# Mutating an antibody Fv against an EthD family reductase

The target was an EthD family reductase from Hyphomicrobiales.

Target sequence: MIRRVSFIRRKDGITRDEFEAIWTGEHAAIVRQVPGIRGIRFSMIDHLAPADIGWDGVGETWFDTIADADRAFATEPFASRLAVNRPQFIGHAHSCYIVERDPVPPSALANLEEKK

Starting Fv, numbered sequentially along each chain: VH: EVQLVESGGGLVQPGGSLRLSCAASGFPIKYFTMHWVRQAPGKGLEWVASIKIGSGSTSYADSVKGRFTISADTSKNTAYLQMNSLRAEDTAVYYCARALYGDYFDSDYYNAFAYWGQGTLVTVSS VL: DIQMTQSPSSLSASVGDRVTITCRASQSIYNNLAWYQQKPGKAPKLLIYSASILHSGVPSRFSGSRSGTDFTLTISSLQPEDFATYYCQQGYSSSGIYTFGQGTKVEIK

This is the structural model for those sequences.
């Protein structure tokens, strides 16, 4: 299983709340329907530190293969719906495919947090 | 359903002008790259011009640069190819095509020509 | 400019045969290559993009591969409806220039 990761900066002139509302609402509703989608996670980047890192969110989608992911986002009507929807809230985005390396699997991290 | 319909082809004398239209339905052209590709009788495919309609960014084959202008009218959902100073070697069937992904889709993969019209014939002869 | 050399220019094969068509780029284009099918009197149809990704609705008997600057379209078991001319196309350029191969006509014996 592979993960497509998107770094997203919101469109100029909208708030972070407006960005998140469109992203987790209308945008997520489109993405959940693409063929072969296995999972979706949208994460807002926390800006508690004073530095702006240039991004507002990280989107993750899971597919069986890279080819499945590319085909899914090119499939109509989803390609056209995404083409209309993305410029409503996205100013800039950059995406890549990642291969996971888990020296400490997430379940093991949860066990470590239990000791606190 | 994505559909593209070319029109405006016909017979024209050398040095003349024609404007081709590509009427799109089933998607808003504003968010896509549109292309013109031509095919001379009995010959292969030749890319002519492209436009990223949202930004207005254009590109042209060297063989048509300075003579042809690609444009669009988003209110009519239509792309155009203005052809000036036509030559006999411009005789071809002209196809319009749409890119696979929208222009705002950030993909590292080749944005190929996914949908094609039926073509319109342009004949340049005296 | 990037040149695409496509071979063969034509071939004849029987239904059920494995058919291969090649394109060579004059320089590295990574995976920025597409394959198209065109039947007489019809517009081209996208088969494969990014060298190896089948477009939606394309039969699985079609496949694409890359080795360096050499690209291959394979039809694993030729069907009667596969009689057509096939084109490769590159678009690897910051200038937005696209180049087609010369085409390969596949004839059914």
């Amino acid at each position: 299983m592979i993960r497509r990761v998107s770094f997203i900066r919101r469109k100029d002139g909208i708030t972070r709340d407006e960005f998140e509302a469109i992203w987790t609402g209308e945008h997520a509703a489109i993405v959940r329907q693409v063929p072969g989608i296995r999972g979706i996670r949208f994460s807002m980047i926390d800006h508690l530190a004073p530095a702006d890192i240039g991004w507002d969110g990280v989107g993750e989608t899971w597919f069986d293969t890279i080819a499945d992911a590319d085909r899914a986002f090119a499939t109509e009507p989803f390609a056209s719906r995404l083409a209309v929807n993305r410029p409503q809230f996205i100013g800039h985005a950059h995406s890549c495919y990642i291969v996971e390396r888990d020296p400490v699997p997430p379940s093991a991290l949860a066990n470590l947090e239990e000791k606190k | 359903e994505v559909q593209l319909v070319e029109s405006g082809g016909g017979l024209v004398q050398p040095g003349g002008s024609l404007r081709l239209s590509c009427a799109a339905s089933g998607f808003p052209i504003k968010y896509f790259t549109m292309h013109w590709v031509r095919q001379a009788p009995g010959k292969g495919l030749e890319w002519v011009a492209s436009i990223k309609i949202g930004s207005g960014s254009t590109s042209y084959a060297d063989s048509v640069k300075g003579r042809f202008t690609i444009s669009a009218d988003t209110s009519k959902n239509t792309a155009y190819l203005q052809m000036n100073s036509l030559r006999a070697e411009d005789t071809a069937v002209y196809y319009c095509a749409r890119a696979l992904y929208g222009d705002y889709f950030d993909s590292d993969y080749y944005n190929a020509f996914a949908y094609w019209g039926q073509g319109t014939l342009v004949t340049v002869s005296s | 400019d990037i040149q695409m050399t496509q071979s063969p220019s034509s071939l004849s094969a029987s239904v059920g045969d494995r058919v291969t068509i090649t394109c060579r780029a004059s320089q590295s284009i990574y995976n920025n290559l597409a394959w198209y099918q065109q039947k007489p009197g019809k517009a081209p149809k996208l088969l494969i993009y990014s060298a190896s990704i089948l477009h939606s609705g394309v039969p699985s008997r079609f496949s694409g591969s890359r080795s360096g600057t050499d690209f291959t379209l394979t039809i694993s078991s030729l069907q009667p409806e596969d009689f057509a001319t096939y084109y490769c196309q590159q678009g690897y350029s910051s200038s937005g220039i696209y180049t087609f191969g010369q085409g390969t006509k596949v004839e059914i014996k």

All structures and binding outcomes here are computed predictions, not assay results.

## VH Y101F/Y115A

VH Y101F/Y115A rendered the Fv far less potent in predicted binding than the starting design, which remained the current lead. In CDR-H3, Tyr101 had hydrogen-bonded to the backbone of target Asp70 and packed against target Phe73 and Ala74, while Tyr115 had rested against target Glu76. The candidate could not be docked with confidence. Phenylalanine lacks tyrosine's hydroxyl and alanine lacks the whole ring, so either loss may have been responsible.

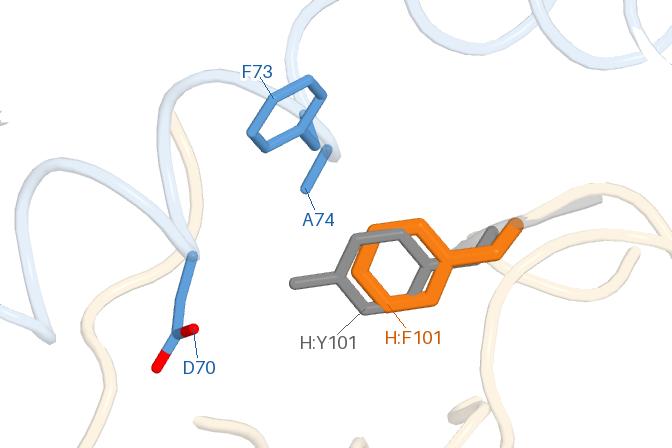
VH Y101F near target Asp70, Phe73 and Ala74, with the old side chain gray, the new one orange and target residues blue. The close-ups each come from a single predicted structure, whose polar contacts are dashed; a bond that most other predictions lack is treated as absent in the text.

## VH Y31F/F105L

As far as predicted binding went, VH Y31F/F105L was about neutral, and the current lead stayed. Phe31 in CDR-H1 covered target Ala83, Val84 and Pro87 just as tyrosine had, so this nonpolar patch apparently needed no hydroxyl. In CDR-H3, Phe105 had packed against target Arg4 and Phe73, whereas leucine found no lasting contact. Hydrogen bonds from VH Asp106 to target Arg4 and from VL Tyr49 to target Asp70 also disappeared, suggesting that these were dispensable.

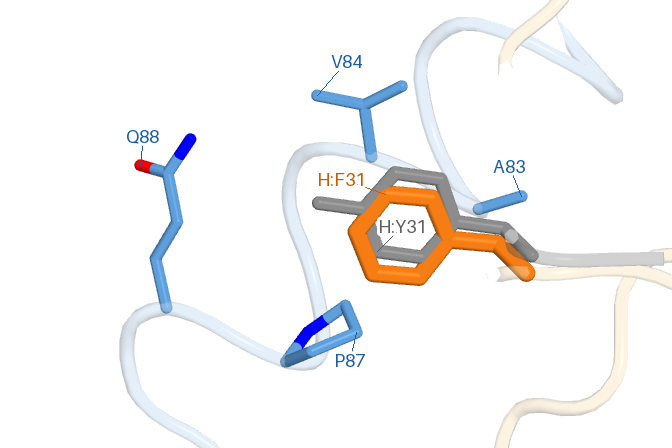
VH Y31F beside target Ala83, Val84, Pro87 and Gln88.

## VH G102R

Following VH G102R, predicted binding was greatly reduced, and the mutation was dropped. Gly102 in CDR-H3 had only grazed target Ala83, and the arginine candidate had no reliable bound structure. A long, charged side chain probably could not fit so close to a target helix.

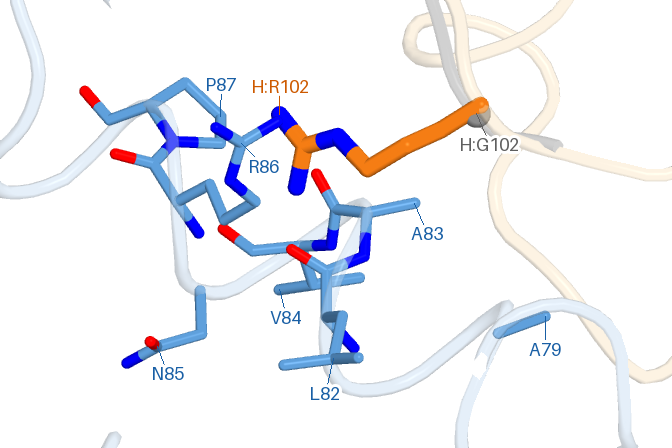
VH G102R overlaid on the earlier pose, with target Ala79 and Leu82 through Pro87.

## VH F32T/Y109L

Versus the current lead, VH F32T/Y109L was probably a much weaker binder, and it was set aside. Phe32 in CDR-H1 had lain against target Ser80 and Ala83, and Tyr109 in CDR-H3 against target Ile66, Asp70 and Tyr97. No convincing complex emerged. Both mutations replaced a broad ring with a smaller side chain, plausibly costing packing, but their effects could not be separated.

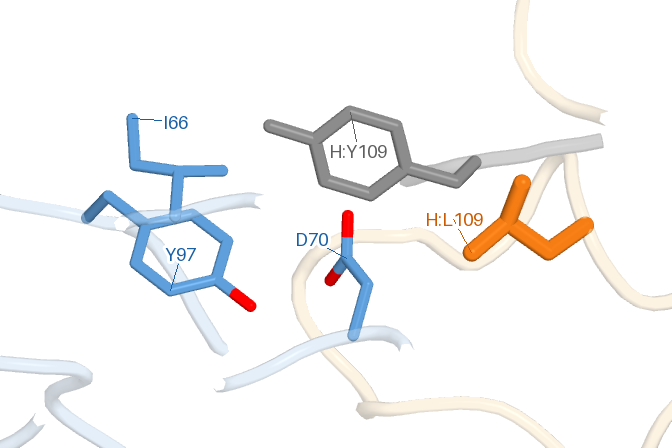
VH Y109L overlaid on the earlier pose, with target Ile66, Asp70 and Tyr97.

## VH Y104G/D108Y

The predicted outcome for VH Y104G/D108Y was essentially no change in affinity, so the current lead was kept. Tyr104 in CDR-H3 had made a backbone hydrogen bond to target Arg86 and packed against target Pro87; glycine merely brushed Arg86. Asp108, in the same loop, had hardly reached target Ser95, whereas Tyr108 packed against target Tyr97 and made a backbone hydrogen bond to target Asp70. VH Tyr101 also gained packing on Asp70. Gains on one side may have offset losses on the other.

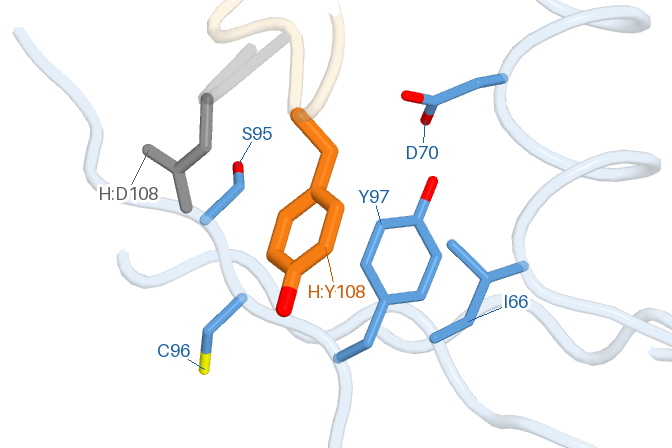
VH D108Y among target Ile66, Asp70, Ser95, Cys96 and Tyr97.

## VH Y115R

VH Y115R was predicted to lose affinity and was not carried forward. Tyr115 had packed against target Glu76, and with arginine the binding pose became uncertain. Opposite charges might have been expected to attract, but VH Arg98 already formed a salt bridge with Glu76. The ring, also removed in the Y115A candidate, may have helped support the base of CDR-H3.

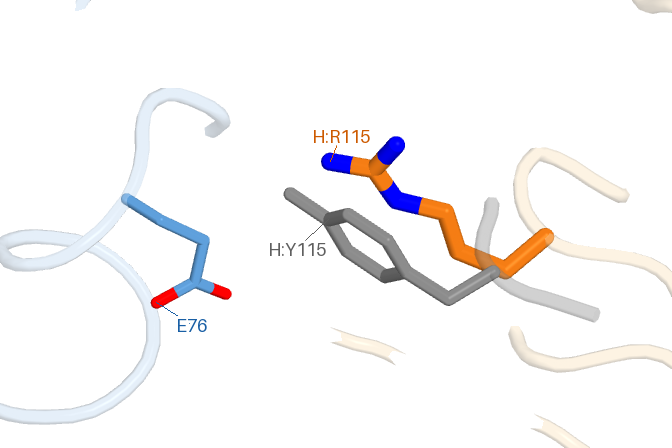
VH Y115R beside target Glu76.

## VH G102P with VL L54S

VH G102P with VL L54S rendered the Fv far more potent in predicted binding, and this candidate became the current lead. Where glycine had scarcely met target Ala83, Pro102 packed against both Ala79 and Ala83. VH Tyr101 gained packing on target Asp70, and VH Tyr104 on target Ala83 and Arg86. Meanwhile VH Pro28, Tyr31 and Phe32 lost packing on target Val84, Pro87 and Ser80, respectively.

In CDR-L2, Ser54 kept the backbone hydrogen bond that leucine had made to target Arg71. The contacts therefore pointed to proline, whose compact ring could fill a shallow space and stiffen the loop, although neither mutation was tested alone.

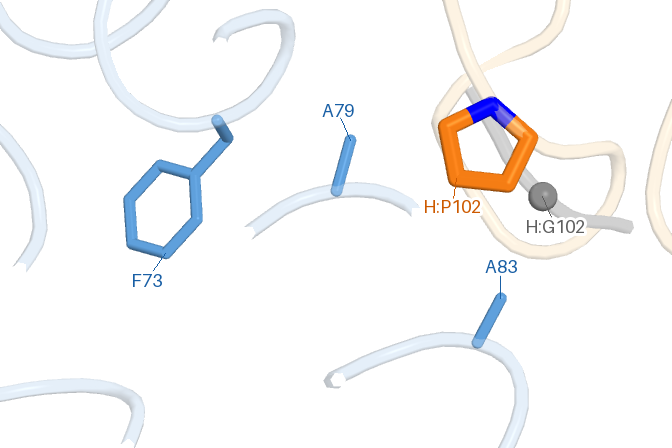
VH G102P with target Phe73, Ala79 and Ala83.

## VH K30E/F105I

For predicted binding, VH K30E/F105I was beneficial, and it became the current lead. Position 30 in CDR-H1 had no persistent target contact as either lysine or glutamate. Ile105 only skimmed target Arg4 and Phe73, where phenylalanine had packed, and VH Tyr109 lost its packing on target Asp70. The contacts did not explain the gain, and neither mutation could be credited individually.

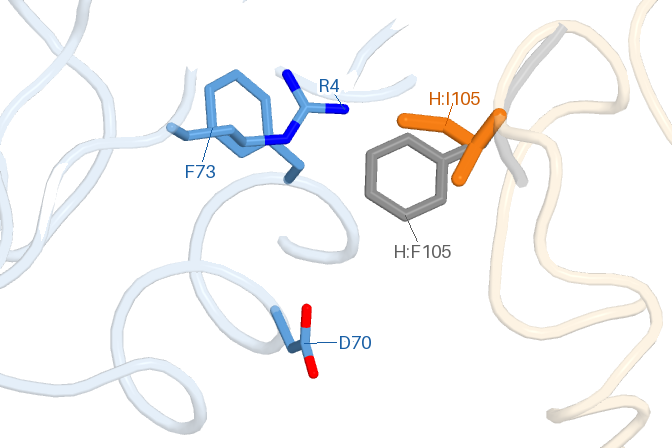
VH F105I near target Arg4, Asp70 and Phe73.

## VH Y31F

Following VH Y31F alone, predicted binding was practically unaltered, and the current lead kept its tyrosine. Phe31 retained the packing on target Ala83 and Val84 and added Pro87. Elsewhere, VH Tyr115 lost contact with target Glu76, and VL Tyr49 lost its hydrogen bond to the backbone of target Arg71. Once again, either ring appeared to suit this patch.

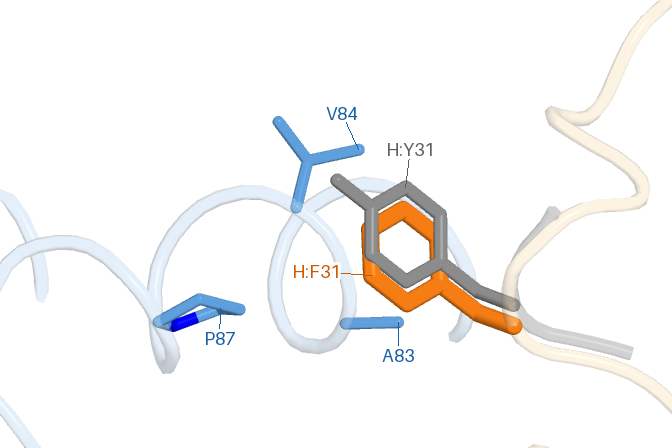
VH Y31F with target Ala83, Val84 and Pro87.

## VH R98A/Y101F

Compared with the current lead, VH R98A/Y101F was probably a far weaker binder, and it was discarded. Arg98 in CDR-H3 had formed the salt bridge with target Glu76. Tyr101 had hydrogen-bonded to the backbone of target Asp70 while packing against Asp70, Phe73 and Ala74. With both the charge and the hydroxyl removed, no dependable pose was found. Both Y101F candidates had fared badly, which hinted that the hydroxyl mattered, but each carried another mutation.

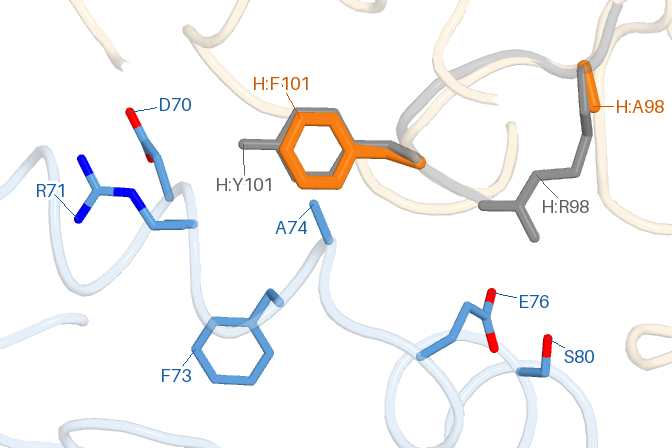
VH R98A/Y101F overlaid on the earlier pose, with target Asp70, Arg71, Phe73, Ala74, Glu76 and Ser80.

## VH F32D

For VH F32D, the predicted outcome was a large loss of affinity, leaving the current lead in place. Phe32 had touched target Glu76 and Ser80 only lightly, yet the aspartate candidate could not be placed confidently. Its negative charge may have repelled Glu76. The ring may also have supported the neighbouring loops, which would fit the poor result of the F32T candidate too.

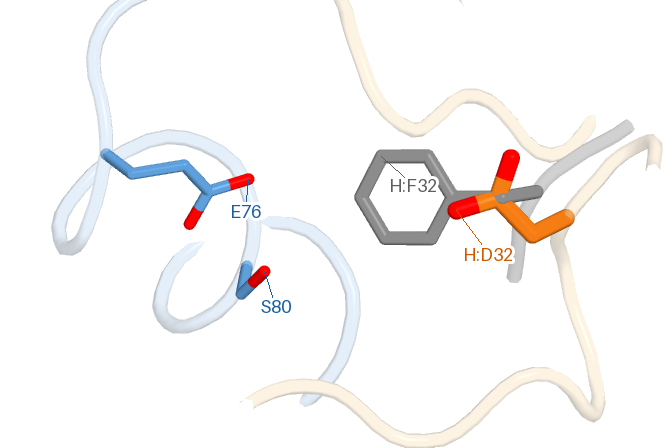
VH F32D overlaid on the earlier pose, with target Glu76 and Ser80.

## VL Y49S/S54T

VL Y49S/S54T was predicted to keep roughly the affinity of the current lead and was not adopted. Framework Tyr49 had hydrogen-bonded to the backbone of target Arg71, while the shorter serine made no stable contact. Thr54 preserved its own backbone hydrogen bond to Arg71, as leucine and serine had, consistent with a bond that required no particular side chain. VH Tyr115 lost its packing on target Glu76.

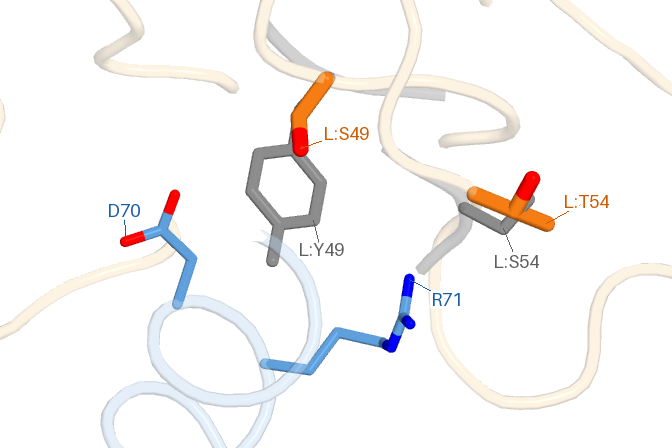
VL Y49S/S54T near target Asp70 and Arg71.

## VH Y31L/P102L

VH Y31L/P102L left the Fv much less potent in predicted binding, and the current lead stood. Tyr31 had covered target Ala83 and Val84, and Pro102 had fitted against target Ala79 and Ala83. The candidate gave no trustworthy complex. Like arginine, leucine may have been too bulky for position 102, though losing the ring at position 31 could also have contributed.

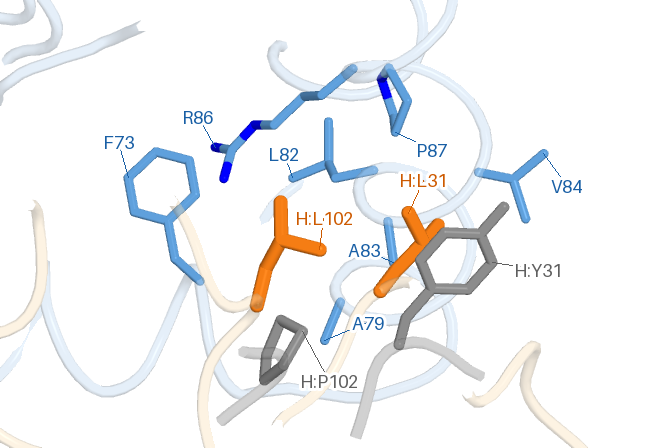
VH Y31L/P102L with target Phe73, Ala79, Leu82, Ala83, Val84, Arg86 and Pro87.

## VL Y49F

In terms of predicted binding, VL Y49F was beneficial, and it became the current lead. Tyrosine's hydrogen bond to the backbone of target Arg71 gave way to phenylalanine packing against target Asp70 and Arg71. VH Tyr115 again lost contact with target Glu76. Since the Ser49 candidate had also lacked the hydrogen bond but gained nothing, the benefit probably came from seating the ring against the helix.

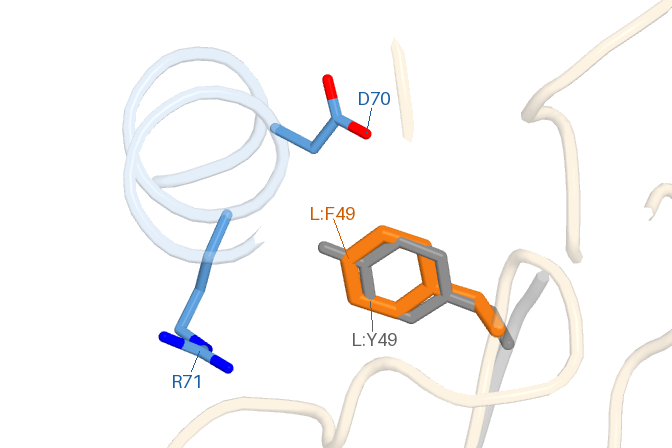
VL Y49F beside target Asp70 and Arg71.

## The resulting design

The best design carried VH K30E/G102P/F105I and VL Y49F/L54S. It was predicted to bind far better than the starting Fv, with a confidently modelled interface.

Final sequence: VH: EVQLVESGGGLVQPGGSLRLSCAASGFPIEYFTMHWVRQAPGKGLEWVASIKIGSGSTSYADSVKGRFTISADTSKNTAYLQMNSLRAEDTAVYYCARALYPDYIDSDYYNAFAYWGQGTLVTVSS VL: DIQMTQSPSSLSASVGDRVTITCRASQSIYNNLAWYQQKPGKAPKLLIFSASISHSGVPSRFSGSRSGTDFTLTISSLQPEDFATYYCQQGYSSSGIYTFGQGTKVEIK

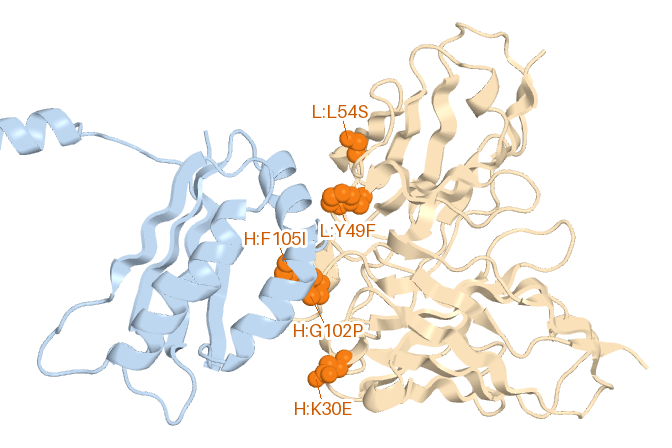
The final complex, with the target pale blue, the Fv pale orange and the mutated side chains as orange spheres.

## What this target wants from a binder

The predictions favored a binder covering two helical stretches of the target, Ala67 to Ala74 and Ala79 to Pro87, and the loop residue Glu76 between them.

On the first stretch, they favored VH Tyr101 with its hydrogen bond to target Asp70, and a nonpolar ring at VL 49 against target Asp70 and Arg71. VH Leu100 and VL Ile53 added packing but were never varied. On the second, they favored a compact proline at VH 102 against target Ala79 and Ala83, and either tyrosine or phenylalanine at VH 31. Target Glu76 was paired with VH Arg98, with aromatic residues retained nearby at VH 32 and 115. The evidence for VH 98, 101 and the proline came only from paired mutations. VH 105 and VL 54 appeared more tolerant.

The predictions disfavored long or bulky side chains at VH 102, aspartate at VH 32, arginine at VH 115, and removing the Arg98 charge together with the Tyr101 hydroxyl.